Scientist: A phenylalanine on one strand of the target sits ringed by the binder's loops. The target is large ribosomal subunit protein bL9 from Lacticaseibacillus paracasei, and the binder is a nanobody, numbered sequentially along its chain.

Target: MKVIFTQDVRGKGNRGQVKEVPDGYAENFLIRKGLAKAATPQAMSALRGQQRLEEKKEAEKKTEAEAMKAKIEDDKTVVQIQSKAGEDSRLFGSIPSKQIAQALDKQYQIKVDKRKIDLKQPIRSLGFTNVTVNLFPGIDARIRVHVIEQK

Starting nanobody: EVQLVESGGGLVQPGGSLTLSCAASGSTDNIFAMAWYRQAPGKKRELVAEITRGGTTYYMDSVKGRFTISRDNAKNSVYLQMNSLRAEDTAVYYCAAYDPRPRPGNDYHWGQGTLVTVSS

Co-folded model of the target and the binder:
Amino acid sequence: MKVIFTQDVRGKGNRGQVKEVPDGYAENFLIRKGLAKAATPQAMSALRGQQRLEEKKEAEKKTEAEAMKAKIEDDKTVVQIQSKAGEDSRLFGSIPSKQIAQALDKQYQIKVDKRKIDLKQPIRSLGFTNVTVNLFPGIDARIRVHVIEQK
Amino acid sequence: EVQLVESGGGLVQPGGSLTLSCAASGSTDNIFAMAWYRQAPGKKRELVAEITRGGTTYYMDSVKGRFTISRDNAKNSVYLQMNSLRAEDTAVYYCAAYDPRPRPGNDYHWGQGTLVTVSS
């Protein structure tokens, strides 16, 4: 019989998967234990409805990430950060991702996850720097960071 | 590719003035900001002044009030007016262009530099 898995079952199926399984296994184990349900016409219609809802929500998140990328990359969006520098325009330390995220929020009301900010190349000098943030799988934005001297 | 050509360097007495020019050519559409840097003998390169595509300027304290950066977008050029020059302003001056697009290497394009010597 066809079943819709409601949980991952190792070696048998994953949550939301529709599979043909032996009737006895389906009825006496999967369905009895709440690990799957029968793939009735009503259950299949509900599954497809739920899948369309999730696809719509994911598409909305992608569209929001694209809109946020456009805001971050707008010519007027320059994140200003003050830091102490020595001679030669070098900072005494480096700019942490938390500070970049907080400045972006305070100055432009753009909220990003600081853990998604790529600082593998630390910011250690005055001037302009590109900083990449991941907003959604496959959607990155480049933040213009302007480090100016703290007086 | 972007090419930057500086001009206007030379020998000048203390208290004198010079105007540096930098002409940008090539794929300039994505240049967001231009800057002047300088490198004195035995020192590391340092920022002097910056100007954005929109005309916002920033100066290091050591040159503020004496130097003026300006931009002519129609000519893709940036200028540094240097007044009240001092011996410590002696350096090779480099034009730089900030390009925010992903590129191999770095976010800046560099000119070859022009020498400014302030001496009696």

Colleague: Every structure and binding outcome here is computed, not measured. Each round makes one change to the template, meaning the best design so far.

Scientist: Any predicted binding benefit from p.Tyr58Val, in CDR2?

Colleague: None, it's a large predicted liability. Tyr58 lies against the target's His146 and Ile148 and hydrogen-bonds to the backbone of its Glu149. With valine, the nanobody can't be placed reliably. The short side chain presumably cannot span that strand.

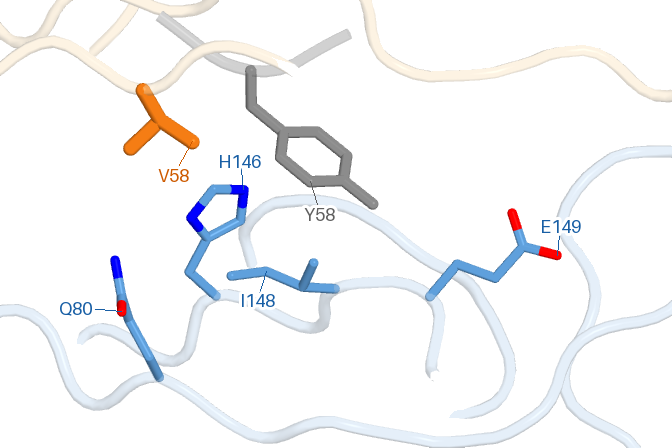
The p.Tyr58Val change, old side chain gray and new orange, with target His146, Ile148 and Glu149 in blue. Throughout, dashed lines are the polar contacts of just the one model drawn; some don't hold up in repeat predictions, and the text doesn't count them.

Scientist: Would p.Tyr58Leu hurt how the binder sticks?

Colleague: Yes, it's predicted to hurt badly. Again no trustworthy binding mode emerges. Leucine is longer than valine but still lacks the flat ring and hydroxyl, so hydrophobicity alone seems insufficient.

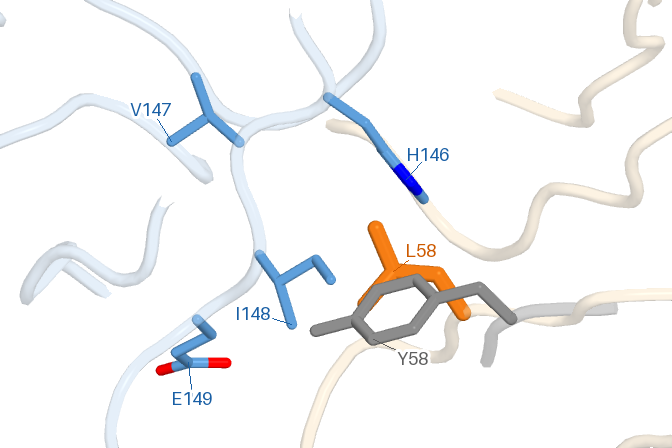
The p.Tyr58Leu change beside target His146, Ile148 and Glu149.

Scientist: Does p.Asp107Thr, in CDR3, do anything to binding?

Colleague: Yes, it weakens predicted binding. Asp107 touches target Asn130 and hydrogen-bonds to its backbone, whereas threonine finds no lasting contact. The nanobody shifts, losing framework contacts with target Asp88, Ser89 and Leu126, and new contacts elsewhere apparently don't compensate.

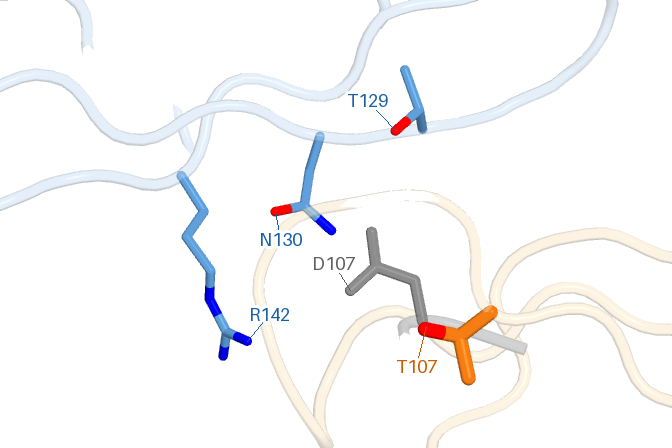
The p.Asp107Thr change near target Thr129, Asn130 and Arg142.

Scientist: Would the CDR1 variant p.Phe32Leu bind weaker than the template, or stronger?

Colleague: Far weaker, the predictions say. Phe32 rests against Asp75, Val78, Arg144 and that central phenylalanine, Phe128, all on the target. Leucine leaves the docking uncertain, which suggests that bridging this patch takes a broad ring.

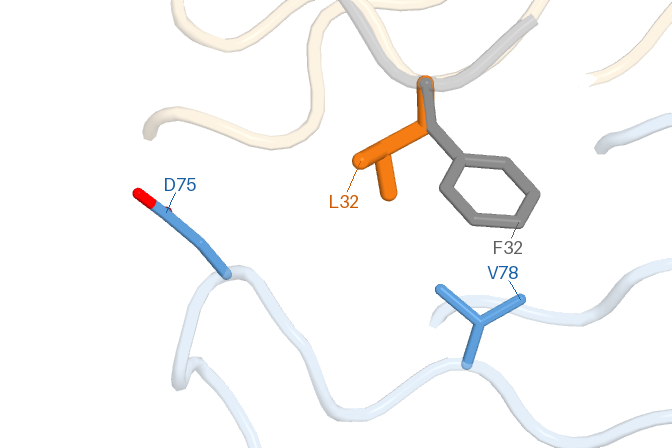
The p.Phe32Leu change near target Asp75 and Val78, with the old binder laid onto the new pose.

Scientist: Any benefit from p.Phe32Tyr?

Colleague: None, it's a predicted liability. Tyrosine keeps target Val78 and Phe128 but loses Asp75 and Arg144. The ring seems to preserve the core contact, while the hydroxyl may fit awkwardly in this template.

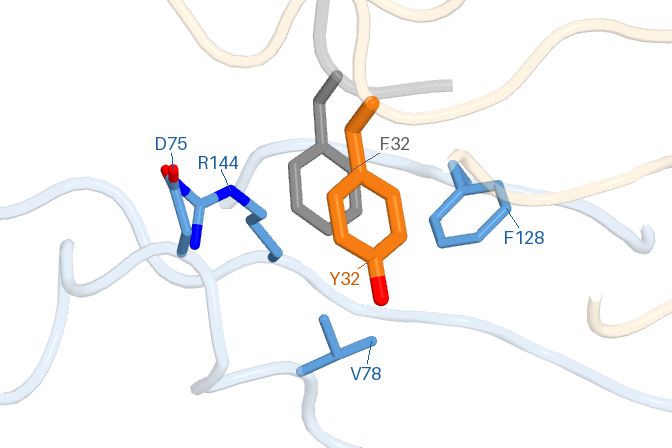
The p.Phe32Tyr change among target Asp75, Val78, Phe128 and Arg144.

Scientist: Would p.Tyr98Phe, in CDR3, hurt binding?

Colleague: No, it's predicted to help, and this variant becomes the template. Both rings contact target Phe128, Thr129, Asn130 and Arg144, so the contacts don't explain the gain. Perhaps burying the hydroxyl costs more than it returns.

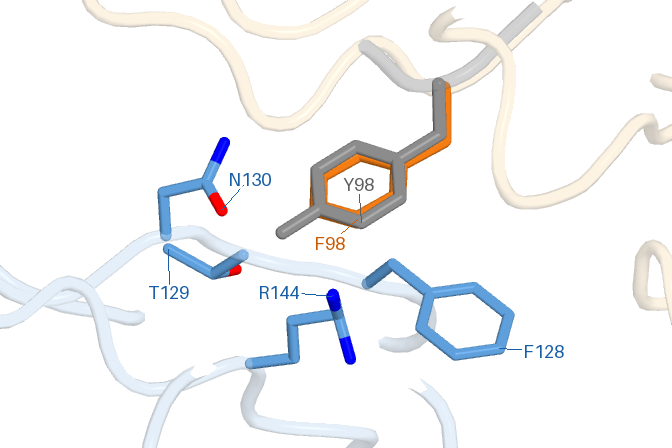
The p.Tyr98Phe change against target Phe128, Thr129, Asn130 and Arg144.

Scientist: Does p.Pro102Ala, in the same loop, do anything?

Colleague: Yes, it strengthens modelled binding and is carried forward. Proline only leans on target Arg142, while alanine's backbone hydrogen-bonds to both Arg142 and Asn130. The binder's Pro104 also settles against target Asn130 and Val131, though Pro100 loses its bond to Asn130. Removing proline frees a backbone NH and loosens the loop, which may let it fit the target's strands.

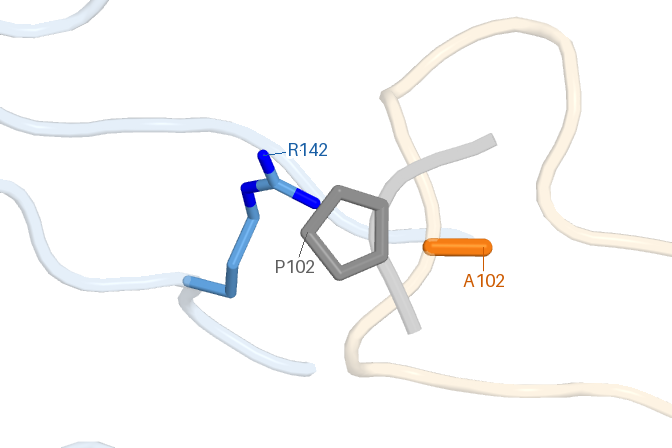
The p.Pro102Ala change beside target Arg142.

Scientist: Would p.Glu50His, in CDR2, bind weaker or stronger?

Colleague: Weaker, by prediction. Histidine still touches target Phe128 and hydrogen-bonds to His146, but loses glutamate's bond to the Phe128 backbone. The binder's Phe98 also comes away from target Asn130 and Arg144, so the bulkier ring may disturb neighbouring packing.

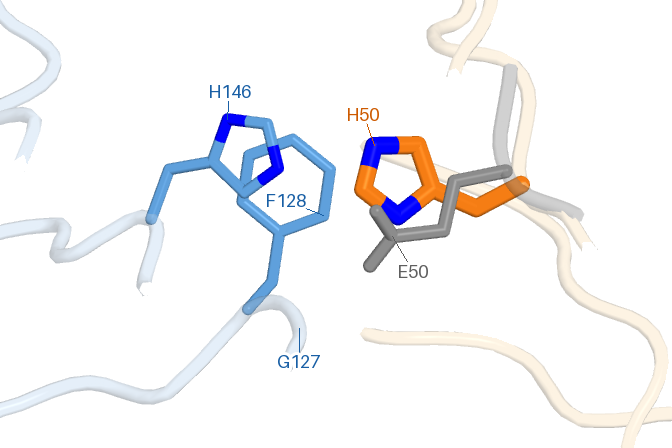
The p.Glu50His change near target Gly127, Phe128 and His146.

Scientist: Any binding benefit from p.Tyr58Gln?

Colleague: None, the computed penalty is large. Glutamine hydrogen-bonds to the target backbone at Val147 and Glu149 and touches Ile148, but leaves His146. Taken with valine and leucine, that suggests the aromatic surface matters more here than hydrogen bonding.

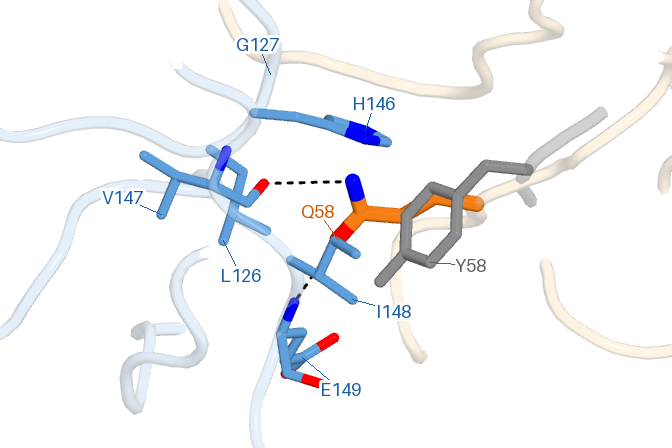
The p.Tyr58Gln change along target His146, Val147, Ile148 and Glu149.

Scientist: Would p.Asp107Thr hurt on the present template?

Colleague: No real effect is predicted, and Asp107 stays. Its hydrogen bonds to target Thr129 and Asn130 give way to a glancing contact with Asn130. Meanwhile the binder's Arg101 gains a salt bridge to target Asp75 and a bond to the Glu73 backbone. The altered loop may now absorb a loss that it couldn't before.

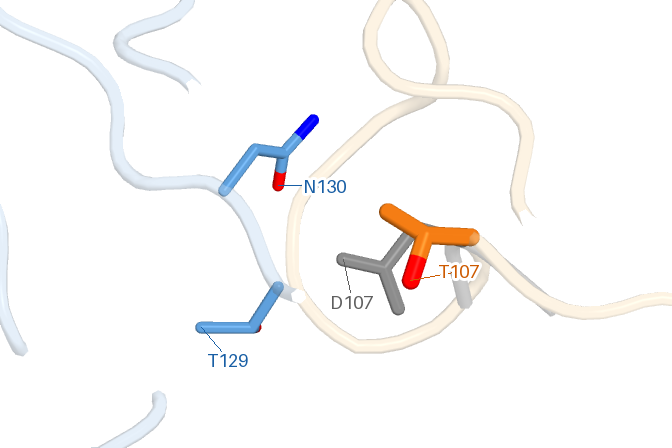
The p.Asp107Thr change beside target Thr129 and Asn130.

Scientist: Does p.Phe98Asp affect binding at all?

Colleague: Yes, it's expected to weaken it greatly. The ring that covers target Phe128 and its neighbours is gone, and no dependable complex forms in the prediction. A small charged group is probably costly to bury there, even near target Arg144.

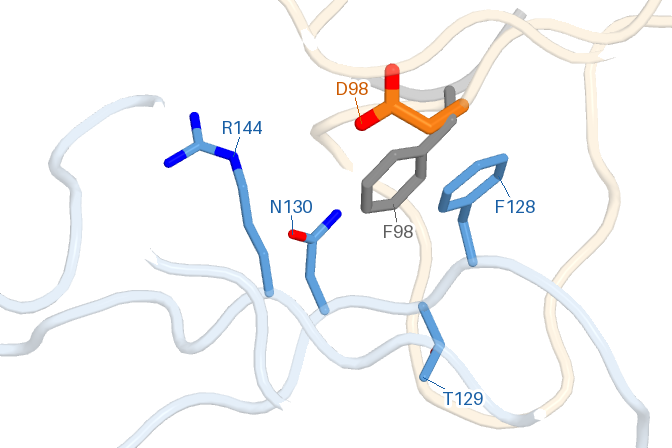
The p.Phe98Asp change with target Phe128, Thr129, Asn130 and Arg144.

Scientist: Would p.Phe98Thr be weaker than the template, or stronger?

Colleague: Much weaker, as modelled. Threonine only grazes target Phe128, and the nanobody moves, pulling its Glu46 and Leu47 off target Asp88, Ser89 and Leu126. Since threonine is uncharged, losing the ring's bulk looks damaging in itself.

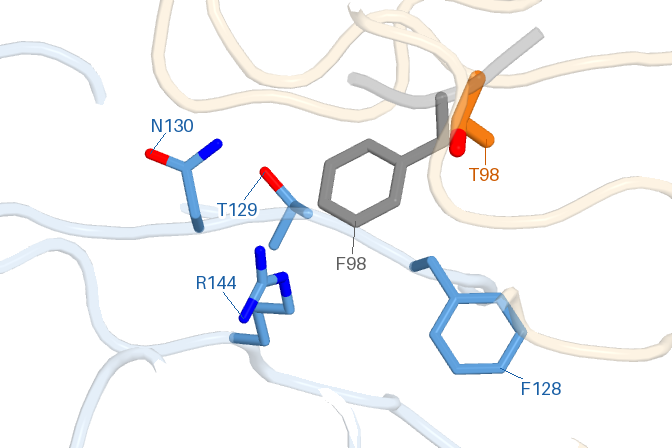
The p.Phe98Thr change with target Phe128, Thr129, Asn130 and Arg144.

Scientist: Any benefit from p.Phe32Tyr on this template?

Colleague: No predicted benefit and no harm, so Phe32 stays. Either ring meets target Val78, Phe128 and Arg144. Here phenylalanine already lacks the Asp75 contact and tyrosine holds on to Arg144, which may be why the earlier penalty disappears.

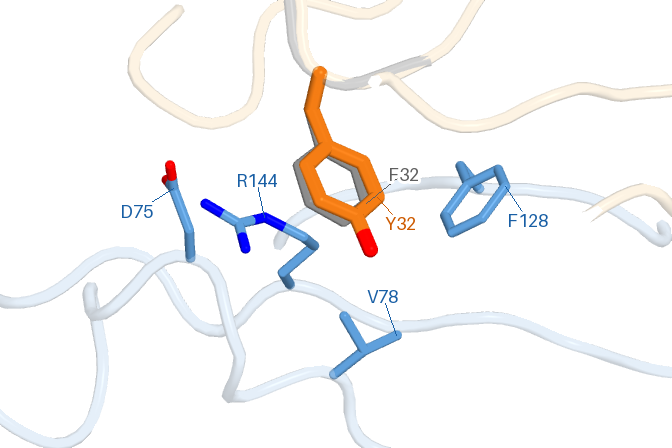
The p.Phe32Tyr change near target Asp75, Val78, Phe128 and Arg144.

Scientist: Would p.Phe98Tyr hurt how it sticks?

Colleague: Yes, it's predicted to hurt. Tyrosine keeps the packing and even adds hydrogen bonds to target Asn130 and the Thr129 backbone. But the binder's Asp107 loses a bond to Asn130, and its Glu50 loses one to the Phe128 backbone. New hydrogen bonds may simply come at the expense of existing ones.

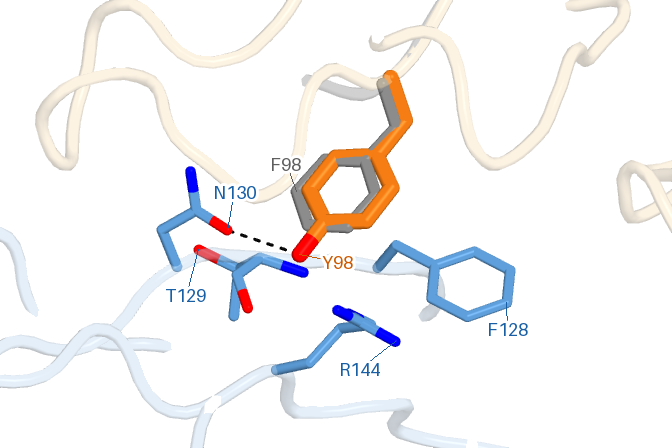
The p.Phe98Tyr change against target Phe128, Thr129, Asn130 and Arg144.

Scientist: Does p.Gly105Gln, in CDR3, do anything?

Colleague: Not really, it's computed as neutral and isn't kept. Glycine just brushes target Gln121. Glutamine reaches target Leu119 and Val131 and bonds to the backbone at Lys120, Gln121 and Asn130. However, the binder's Glu50, Tyr58 and Ala102 each give up contact, so gains and losses plausibly cancel.

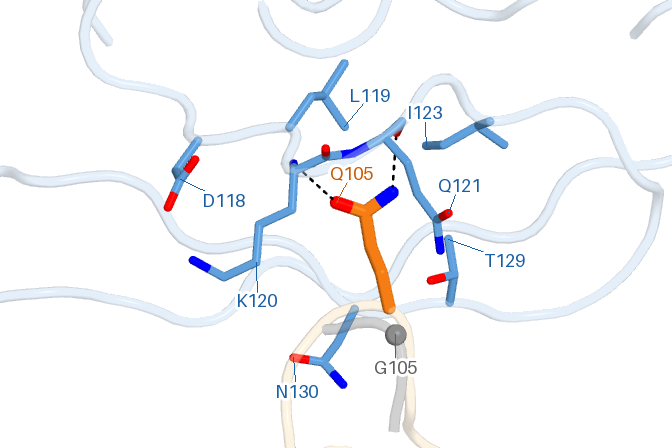
The p.Gly105Gln change near target Leu119, Lys120, Gln121 and Asn130.

Scientist: Would p.Ala102Asp bind weaker or stronger?

Colleague: Weaker is the prediction. The backbone bond to target Arg142 survives, the one to Asn130 goes, and no salt bridge forms with the arginine. The loop seems to take on a charge without finding it a partner.

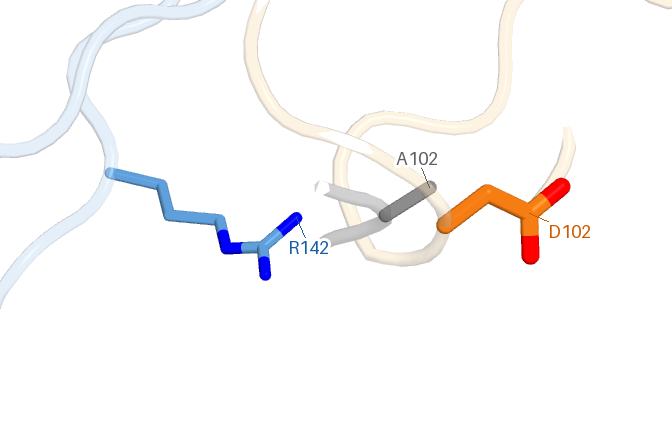
The p.Ala102Asp change beside target Arg142.

Scientist: Any binding benefit from p.Pro100Trp, in CDR3?

Colleague: Yes, a slight predicted benefit, and it joins the template. Proline touches target Arg144, while tryptophan spreads over Glu73, Arg142 and Arg144. The binder's Arg101 gains a salt bridge to target Glu73, and Phe32 regains target Asp75, though Pro104 leaves Val131. A broad indole generally suits arginine side chains, which may account for the small gain.

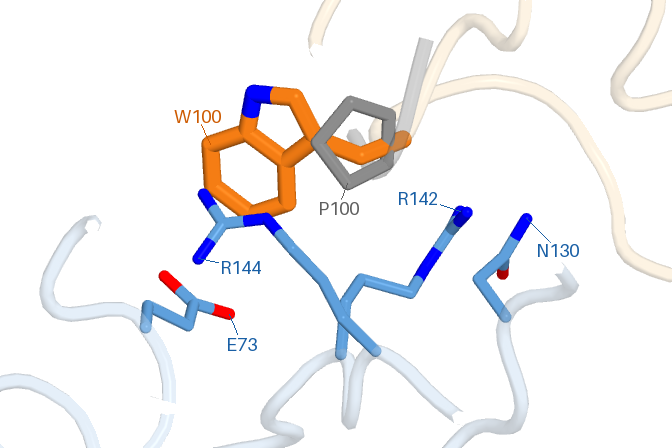
The p.Pro100Trp change among target Glu73, Asn130, Arg142 and Arg144.

Scientist: Which design ranks highest overall?

Colleague: The one carrying p.Tyr98Phe, p.Pro102Ala and p.Pro100Trp. It's predicted to bind far better than the start, with a confidently modelled interface.

Its sequence: EVQLVESGGGLVQPGGSLTLSCAASGSTDNIFAMAWYRQAPGKKRELVAEITRGGTTYYMDSVKGRFTISRDNAKNSVYLQMNSLRAEDTAVYYCAAFDWRARPGNDYHWGQGTLVTVSS

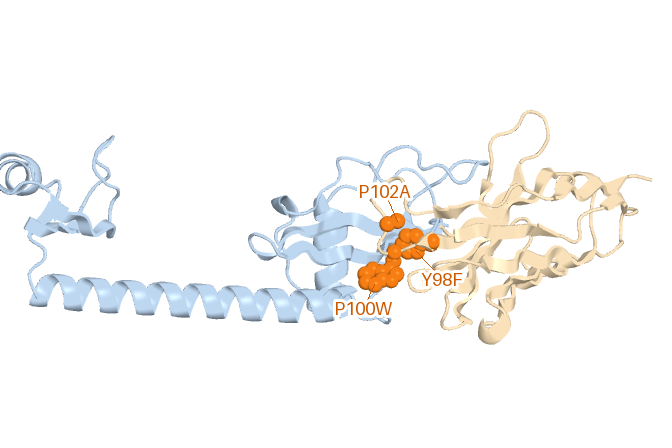
The whole final complex, target pale blue and binder pale orange, with side chains that differ from the start as orange spheres.

Scientist: So what does this target want from a binder?

Colleague: The predictions favor aromatic rings at binder positions 32, 58 and 98. Phe32 and Phe98 both meet target Phe128 and Arg144, while Tyr58 covers target His146 and Ile148. Position 98 prefers phenylalanine to tyrosine, and at 32 tyrosine is at best equal.

Around that core, they favor Glu50 against target His146, Ala102 with its backbone bonded to target Asn130 and Arg142, and, slightly, Trp100 over the target's arginines. Asp107 is the safer choice beside target Asn130, though its importance depends on the rest of the loop.

Above all, they argue against swapping those three rings for smaller aliphatic, polar or charged side chains. Histidine at 50 and proline or aspartate at 102 are also disfavored, and an added hydrogen bond should be weighed against the contacts lost alongside it.